How can a small protein grip a helical surface where greasy side chains lie among charged ones? It has to cover tryptophan and leucines without stranding the neighbouring glutamates and arginines. That is the problem posed by this site on a transcriptional regulator with an XRE-family HTH domain, from Microbacteriaceae.

The target sequence, possibly one domain of the protein, is: MSEKDRLMDDASQATASTRPERLWRHLVGEQLRGIRTERGETLRDVAARAAVSPQYLSEIERGHKEPSSEILAALGESLDTTLLDLTNGVADRLRSATASRGEFTLAA

The starting design, an 82-residue minibinder, is: SLKEKRKEKRKLIREALKFLVKALIGGEEEVEMNFNEEEDMSDKDFEADLESAVDDVIKKYPDKLSEDSRDFLKYFVKVMAQ

Structure prediction before any mutation:
Amino acid sequence: MSEKDRLMDDASQATASTRPERLWRHLVGEQLRGIRTERGETLRDVAARAAVSPQYLSEIERGHKEPSSEILAALGESLDTTLLDLTNGVADRLRSATASRGEFTLAA
Amino acid sequence: SLKEKRKEKRKLIREALKFLVKALIGGEEEVEMNFNEEEDMSDKDFEADLESAVDDVIKKYPDKLSEDSRDFLKYFVKVMAQ
């Protein structure tokens, strides 16, 4: 329908399912933001240690940018965590969301 | 060294993939996955090895992994192997 048009513009141009890509971006971003806010740290300080701009980190945290594994590793080091711990957090968020039967249709 | 960092990163990616598969299947026990742990693999060979491991899990648990879960695993491999 027409409200799906905005979502389709963002993700529907590929032949692969766009749901997993959007889900990955948002779960990763939520995990990173969660760790940063628990530590009481600013976007500026975390981004500087990871050699990315605060704007880029903000986009990652909101699920608007897809970070490479290299960027994820750098952000993990900046947040004193590991890629494995980040992935475990993403898996936990995924498990929680599927248990609640919520659809992962995210408005950007 | 860069080779040592790559080896450690790849080890972490393999463990993360095992955990993610376990979470998606919904079991409490470890899922057995077989990887080629050769240290000097190219990035393309590493990605292909992860894809093969995911394909094997899909074949082993056809009733436990929805189409969306299968797509998620394949996307994870694509992102993390780069």

All structures and effects on binding here are computed by a model, not measured. Every edit is to the binder, and each candidate is compared with the current lead, the best design so far.

## Candidate 1: position 75

Would Tyr75 to Gln make the binder better? Probably not; predicted binding looks worse. In the binder's third helix, Tyr75 rests against target Glu21, Trp24 and Glu66 and hydrogen-bonds to Glu66. Glutamine can also donate a hydrogen bond, but it lacks the ring, which this particular design may depend on. The model cannot place the candidate reliably, and the starting design remains the current lead.

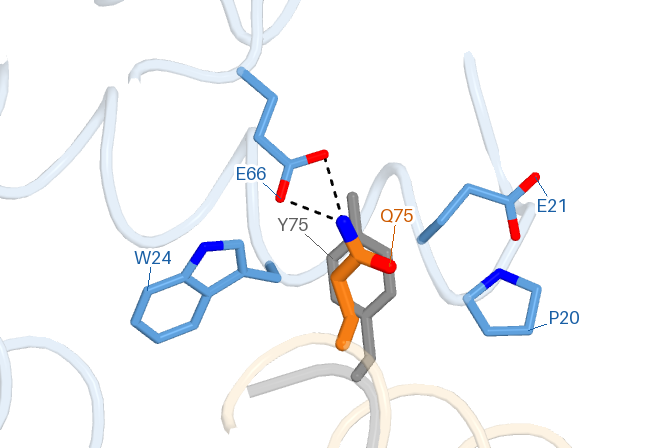
Tyr75 to Gln near target Glu21, Trp24 and Glu66, with the old side chain gray, the new one orange and the target's residues blue. Dashes in these pictures mark polar contacts in a single prediction; only those that persist from model to model count as bonds in the text.

## Candidate 2: positions 19 and 71

Can you tell me whether Phe19 to Val with Asp71 to Gln improves or worsens predicted binding? It improves it. In the first helix, Phe19 lies against target Asn88 and Ala91, whereas the smaller valine meets Thr87 and Asn88. In the third, Asp71 only grazes target Pro20, while the longer, neutral glutamine settles onto it.

Binder Leu20, Ala23 and Val79 gain contact with target Thr87, Ala91 and Glu66 respectively, although binder Phe76 leaves Thr87 and binder Met80 leaves Trp24. The helices may be seating better, but neither edit can be credited alone. Both are carried forward.

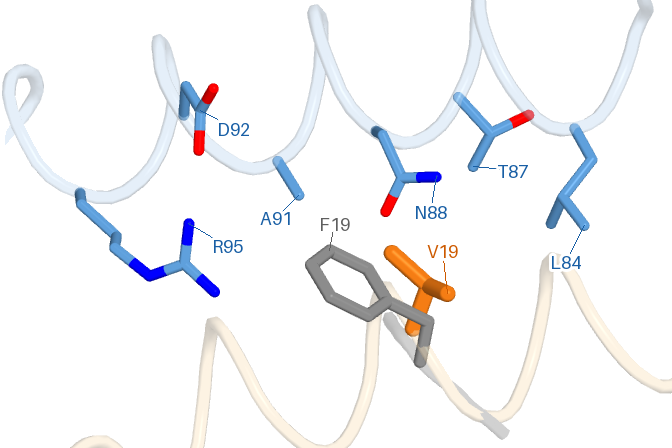
Phe19 to Val near target Thr87, Asn88 and Ala91.

## Candidate 3: positions 68 and 75

Is predicted binding lower or higher after Asp68 to Ile and Tyr75 to Met? Much lower. In the current lead's third helix, Asp68 touches target Phe104, and Tyr75 spans target Pro20, Glu21, Trp24 and Glu66. Both replacements are nonpolar, and methionine cannot reproduce the hydrogen bond to Glu66. That loss may matter, but no dependable pose emerges and the edits cannot be separated.

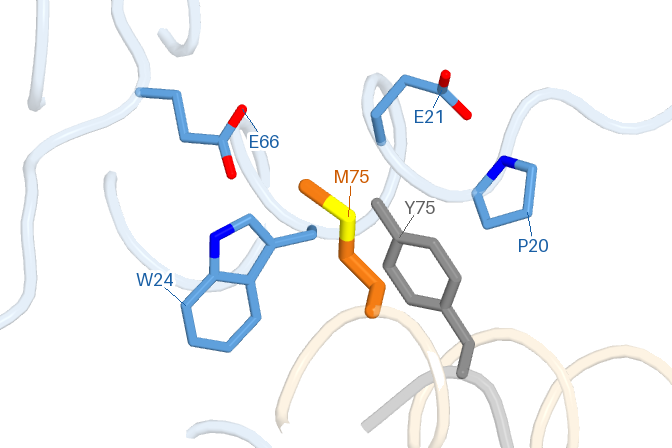
Tyr75 to Met near target Pro20, Glu21, Trp24 and Glu66.

## Candidate 4: position 68

Good or bad for predicted binding: Asp68 to Glu? Neither; it is about the same. The longer acid keeps the contact with target Phe104 and reaches target Arg19 to form a salt bridge. An exposed ion pair often earns little because both partners must give up water, which may apply here. The current lead keeps Asp68.

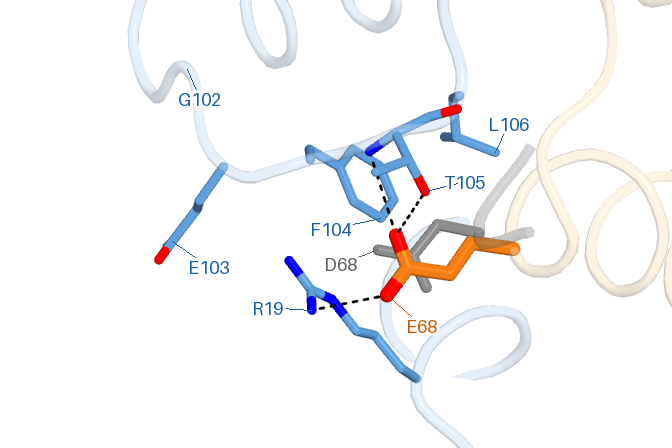
Asp68 to Glu near target Arg19 and Phe104.

## Candidate 5: position 16

In deciding what to keep, should we expect the Ala16 to Val variant to bind worse than the current lead? Yes, far worse. Ala16, in the first helix, sets its methyl group against target Thr87. With valine the model finds no convincing arrangement. The likely reason is that the helices meet too closely here to admit a branched side chain.

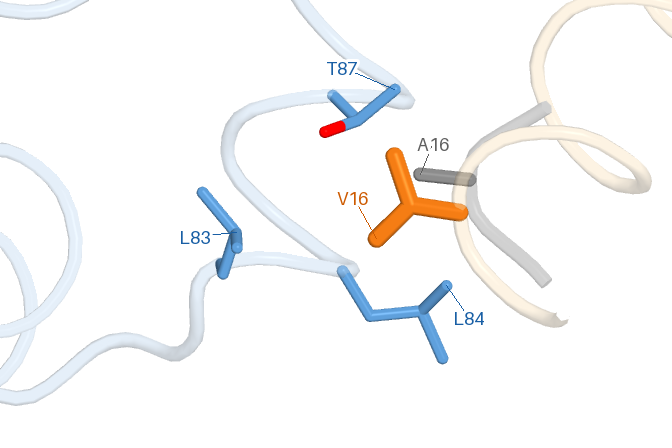
Ala16 to Val near target Leu83, Leu84 and Thr87.

## Candidate 6: positions 16 and 20

Is predicted binding worse or better with Ala16 to Tyr and Leu20 to Ser? Much worse. These residues sit a turn apart, both against target Thr87, with Leu20 also on target Ala91. The candidate has no trustworthy pose. Tyrosine would plausibly crowd a spot that does not take even valine, though the small, polar serine may contribute too.

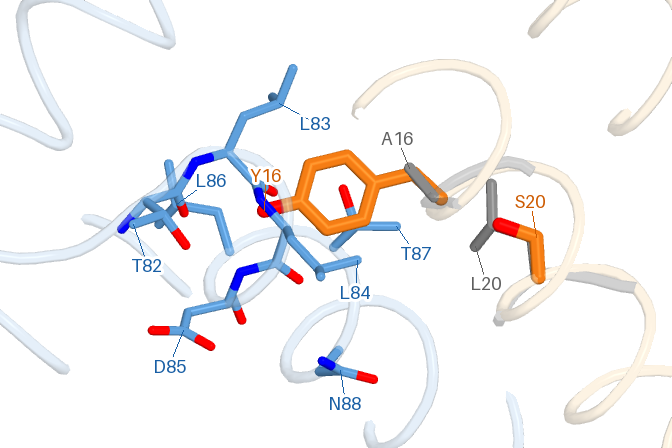
Ala16 to Tyr and Leu20 to Ser, laid onto the earlier design's pose near target Leu83, Leu84 and Thr87.

## Candidate 7: position 75

Would Tyr75 to Gln make the binder better now that it carries Val19 and Gln71? Probably, yes, and by a large predicted margin. Glutamine gives up the ring's packing against target Pro20, Glu21 and Trp24, but its amide keeps a hydrogen bond to target Glu66. The pose shifts, and binder Leu20 comes to rest on Trp24.

A slimmer side chain may let the binder settle differently while still satisfying the glutamate. Since this same edit fares worse in candidate 1, its predicted benefit evidently depends on Val19, Gln71 or both. This candidate becomes the current lead.

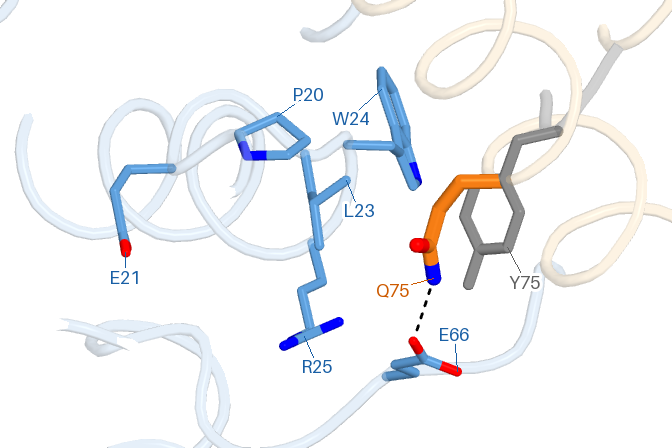
Tyr75 to Gln near target Pro20, Glu21, Trp24 and Glu66.

## Candidate 8: positions 15 and 68

Can you tell me whether Glu15 to Lys with Asp68 to Trp improves or worsens predicted binding? It worsens it greatly. Glu15, in the first helix, leans on target Leu84, and Asp68 now just brushes target Pro20. One edit reverses a charge and the other replaces a small acid with a bulky ring. Either could be disruptive, and without a reliable pose the cause stays open.

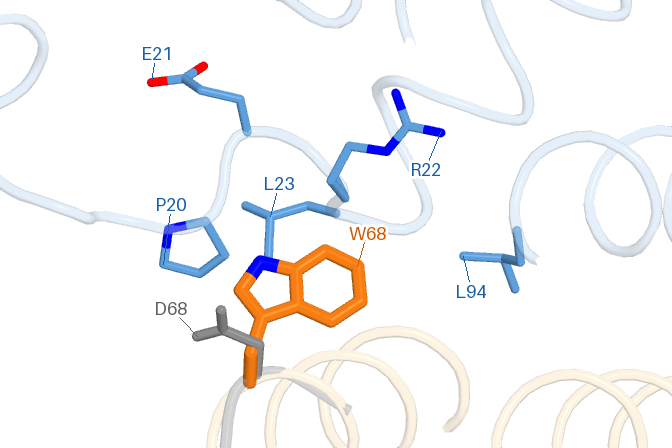
Asp68 to Trp, laid onto the earlier design's pose near target Pro20, Leu23 and Leu94.

## Candidate 9: positions 19 and 71

Is predicted binding lower or higher after Val19 to Glu and Gln71 to Asp? Far lower. Val19 packs against target Thr87 and Asn88, and Gln71 against target Pro20. Both edits put negative charge against uncharged partners, the second by restoring the starting residue. The cost of shielding those acids from water could be responsible, but the model cannot position the candidate with any certainty.

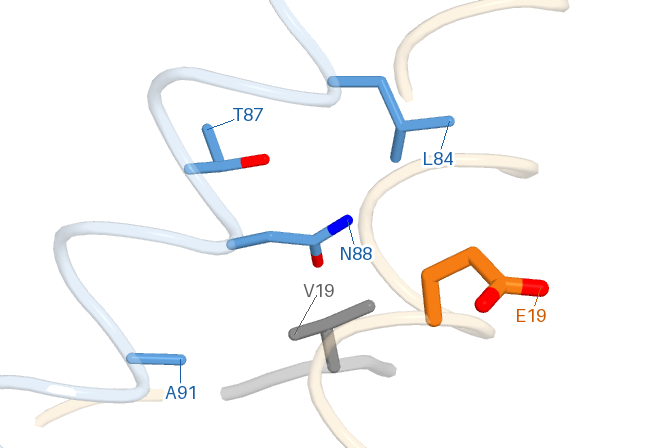
Val19 to Glu near target Thr87 and Asn88.

## Candidate 10: positions 19 and 72

Good or bad for predicted binding: Val19 to Pro with Phe72 to Val? Very bad. Proline lacks the backbone hydrogen a helix needs, so it may distort the stretch facing target Thr87 and Asn88. In the third helix, Phe72 covers target Leu23, Trp24 and Leu94, a greasy patch that valine is probably too short to fill. No credible pose results, and either edit could be to blame.

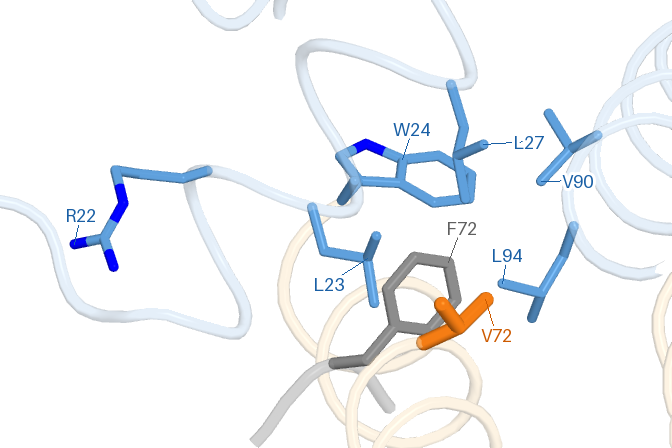
Phe72 to Val near target Leu23, Trp24 and Leu94.

## Candidate 11: positions 15 and 80

Should we expect the variant with Glu15 to Asp and Met80 to Leu to bind worse than the current lead? Yes, far worse. Met80, late in the third helix, nestles among target Trp24, Ser69, Leu72 and Leu83, where branched leucine may fit less well than a flexible chain. Aspartate has less reach toward target Leu84 and is a poorer helix former than glutamate. The pose is too uncertain to tell these possibilities apart.

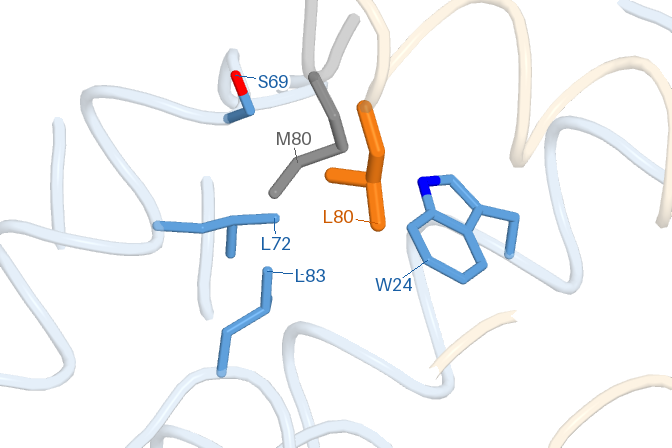
Met80 to Leu near target Trp24, Ser69, Leu72 and Leu83.

## Candidate 12: position 40

Is predicted binding worse or better with Asp40 to Glu? Neither; it is essentially unchanged. This residue lies in a binder loop, and neither acid makes lasting contact with the target. Keeping the same charge away from the interface would be expected to do little. The current lead retains Asp40.

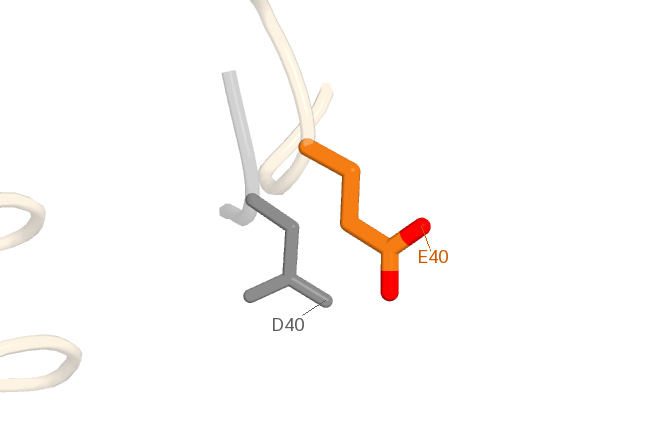
Asp40 to Glu, with no target residue close enough to be drawn.

## Candidate 13: position 20

Would Leu20 to Ala make the binder better? Probably not; predicted binding looks far worse. Leu20 packs against target Trp24 and Thr87, whereas alanine only skims Thr87 and Ala91. The pose moves: binder Val19 loses Thr87, and binder Ala23 loses Ala91 and Arg95.

In exchange, binder Leu12 meets target Leu83, binder Leu24 meets Ala91, and binder Asp68 forms a salt bridge with target Arg19. In this sequence, those gains apparently fail to cover the lost packing.

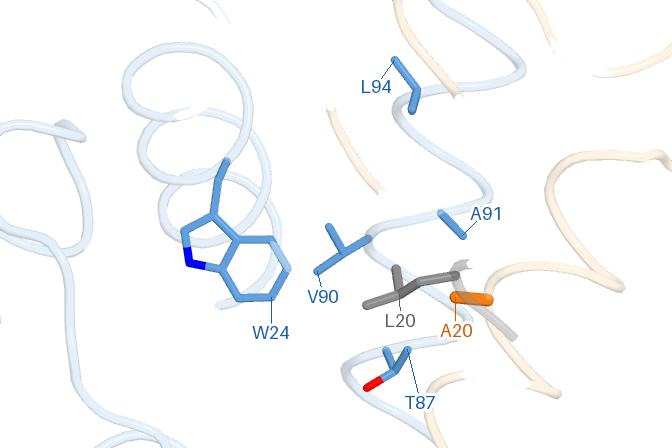
Leu20 to Ala near target Trp24, Thr87 and Ala91.

## Candidate 14: positions 75 and 79

Can you tell me whether Gln75 to Gly with Val79 to Ile improves or worsens predicted binding? It worsens it sharply. Both positions face target Glu66, Gln75 through a hydrogen bond and Val79 through packing. Glycine removes the bonding side chain and tends to loosen a helix, while isoleucine adds bulk a turn away. Glycine seems the likelier culprit, but it is not tested alone and the pose is unresolved.

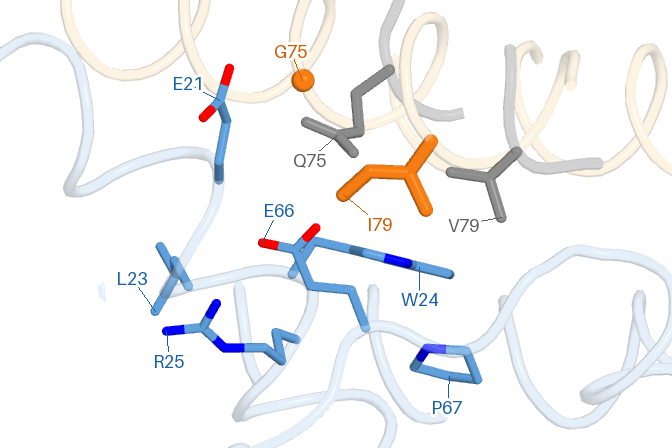
Val79 to Ile and Gln75 to Gly near target Glu21, Trp24 and Glu66.

## Candidate 15: positions 12 and 20

Is predicted binding lower or higher after Leu12 to Ile and Leu20 to Arg? Much lower. Leu12, in the first helix, lightly touches target Leu83 and Leu84, and isoleucine changes its branching. Arginine would bring a long, charged side chain to where Leu20 meets target Trp24 and Thr87. Burying that charge could be costly, though the model offers no firm pose and neither edit is isolated.

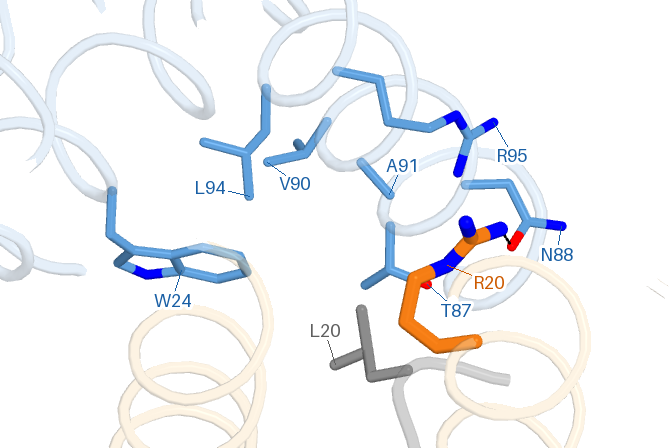
Leu20 to Arg near target Trp24, Thr87 and Ala91.

## Candidate 16: positions 71 and 80

Good or bad for predicted binding: Gln71 to Glu with Met80 to Val? Very bad. Glutamate still lies against target Pro20, but brings its negative charge close to target Glu21. Valine gives up methionine's contacts with target Trp24, Leu72 and Leu83 and scarcely reaches target Ser69. Repulsion and an underfilled pocket are both plausible causes, in unknown shares.

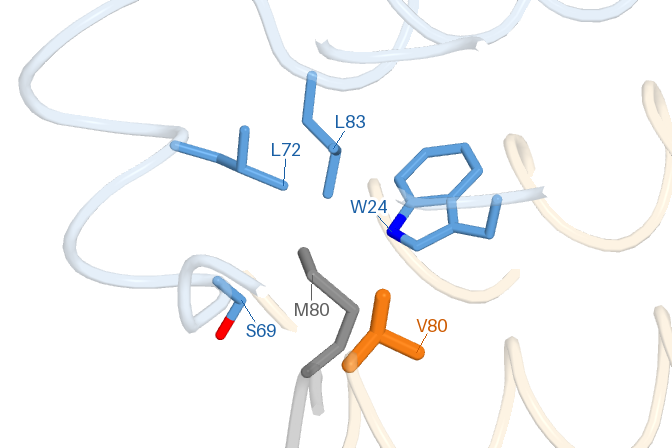
Met80 to Val near target Trp24, Ser69, Leu72 and Leu83.

## Candidate 17: positions 20 and 69

Should we expect the variant with Leu20 to Ala and Ser69 to Ala to bind worse than the current lead? No, it is predicted to bind better. Ala20 again lets go of target Trp24, and the pose shifts with the same gains and losses as in candidate 13, including the salt bridge from binder Asp68 to target Arg19. Binder Ser69, in the third helix, has no consistent target contact, while alanine there just grazes target Leu94.

Because Leu20 to Ala alone fares far worse, Ser69 to Ala accounts for the reversal, although its effect with Leu20 present is unknown. So faint a contact hardly explains this; alanine may stabilise the helix or the shifted arrangement. Both edits are kept.

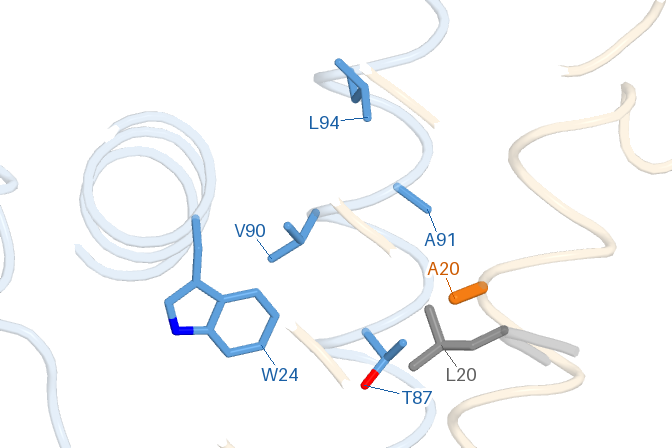
Leu20 to Ala near target Trp24, Thr87, Ala91 and Leu94.

## What the target asks of a binder

Candidate 17 is the best design overall, with a confidently modelled interface and far better predicted binding than the start. It carries Phe19 to Val, Leu20 to Ala, Ser69 to Ala, Asp71 to Gln and Tyr75 to Gln.

Its sequence is: SLKEKRKEKRKLIREALKVAVKALIGGEEEVEMNFNEEEDMSDKDFEADLESAVDDVIKKYPDKLSEDARQFLKQFVKVMAQ

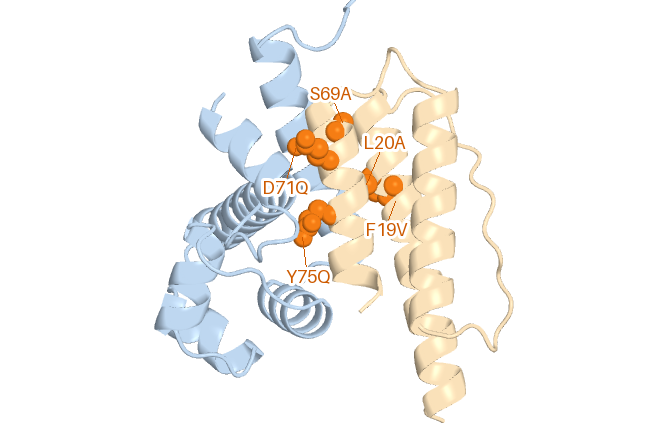
The whole final complex, with the target pale blue, the binder pale orange and the side chains that differ from the start as orange spheres.

The predictions favor a closely fitted nonpolar centre. On the binder's first helix, Leu12, Ala16, Val19 and Leu24 follow the target helix from Leu83 to Leu94, and position 16 should stay small. On the third, aromatic Phe72 covers target Trp24, Leu27, Val90 and Leu94, binder Phe76 and Val79 also meet Trp24, and flexible Met80 reaches target Ser69 and Leu83.

Around that centre, the model favors matched polar partners. Binder Gln71 and Gln75 hydrogen-bond to target Arg19 and Glu66 respectively. Binder Asp68 pairs with target Arg19 and Arg101, binder Lys78 with target Glu21, and binder Lys9 with target Glu70.

The clearest thing to avoid is added bulk at binder position 16. Paired edits also suggest caution with acids at 19 or 71, arginine at 20, proline or glycine in the contacting helices, and shorter side chains at 72 or 80. Finally, the predictions favor combinations: Gln75 helps only in the design carrying Val19 and Gln71, and Ala20 only alongside Ala69.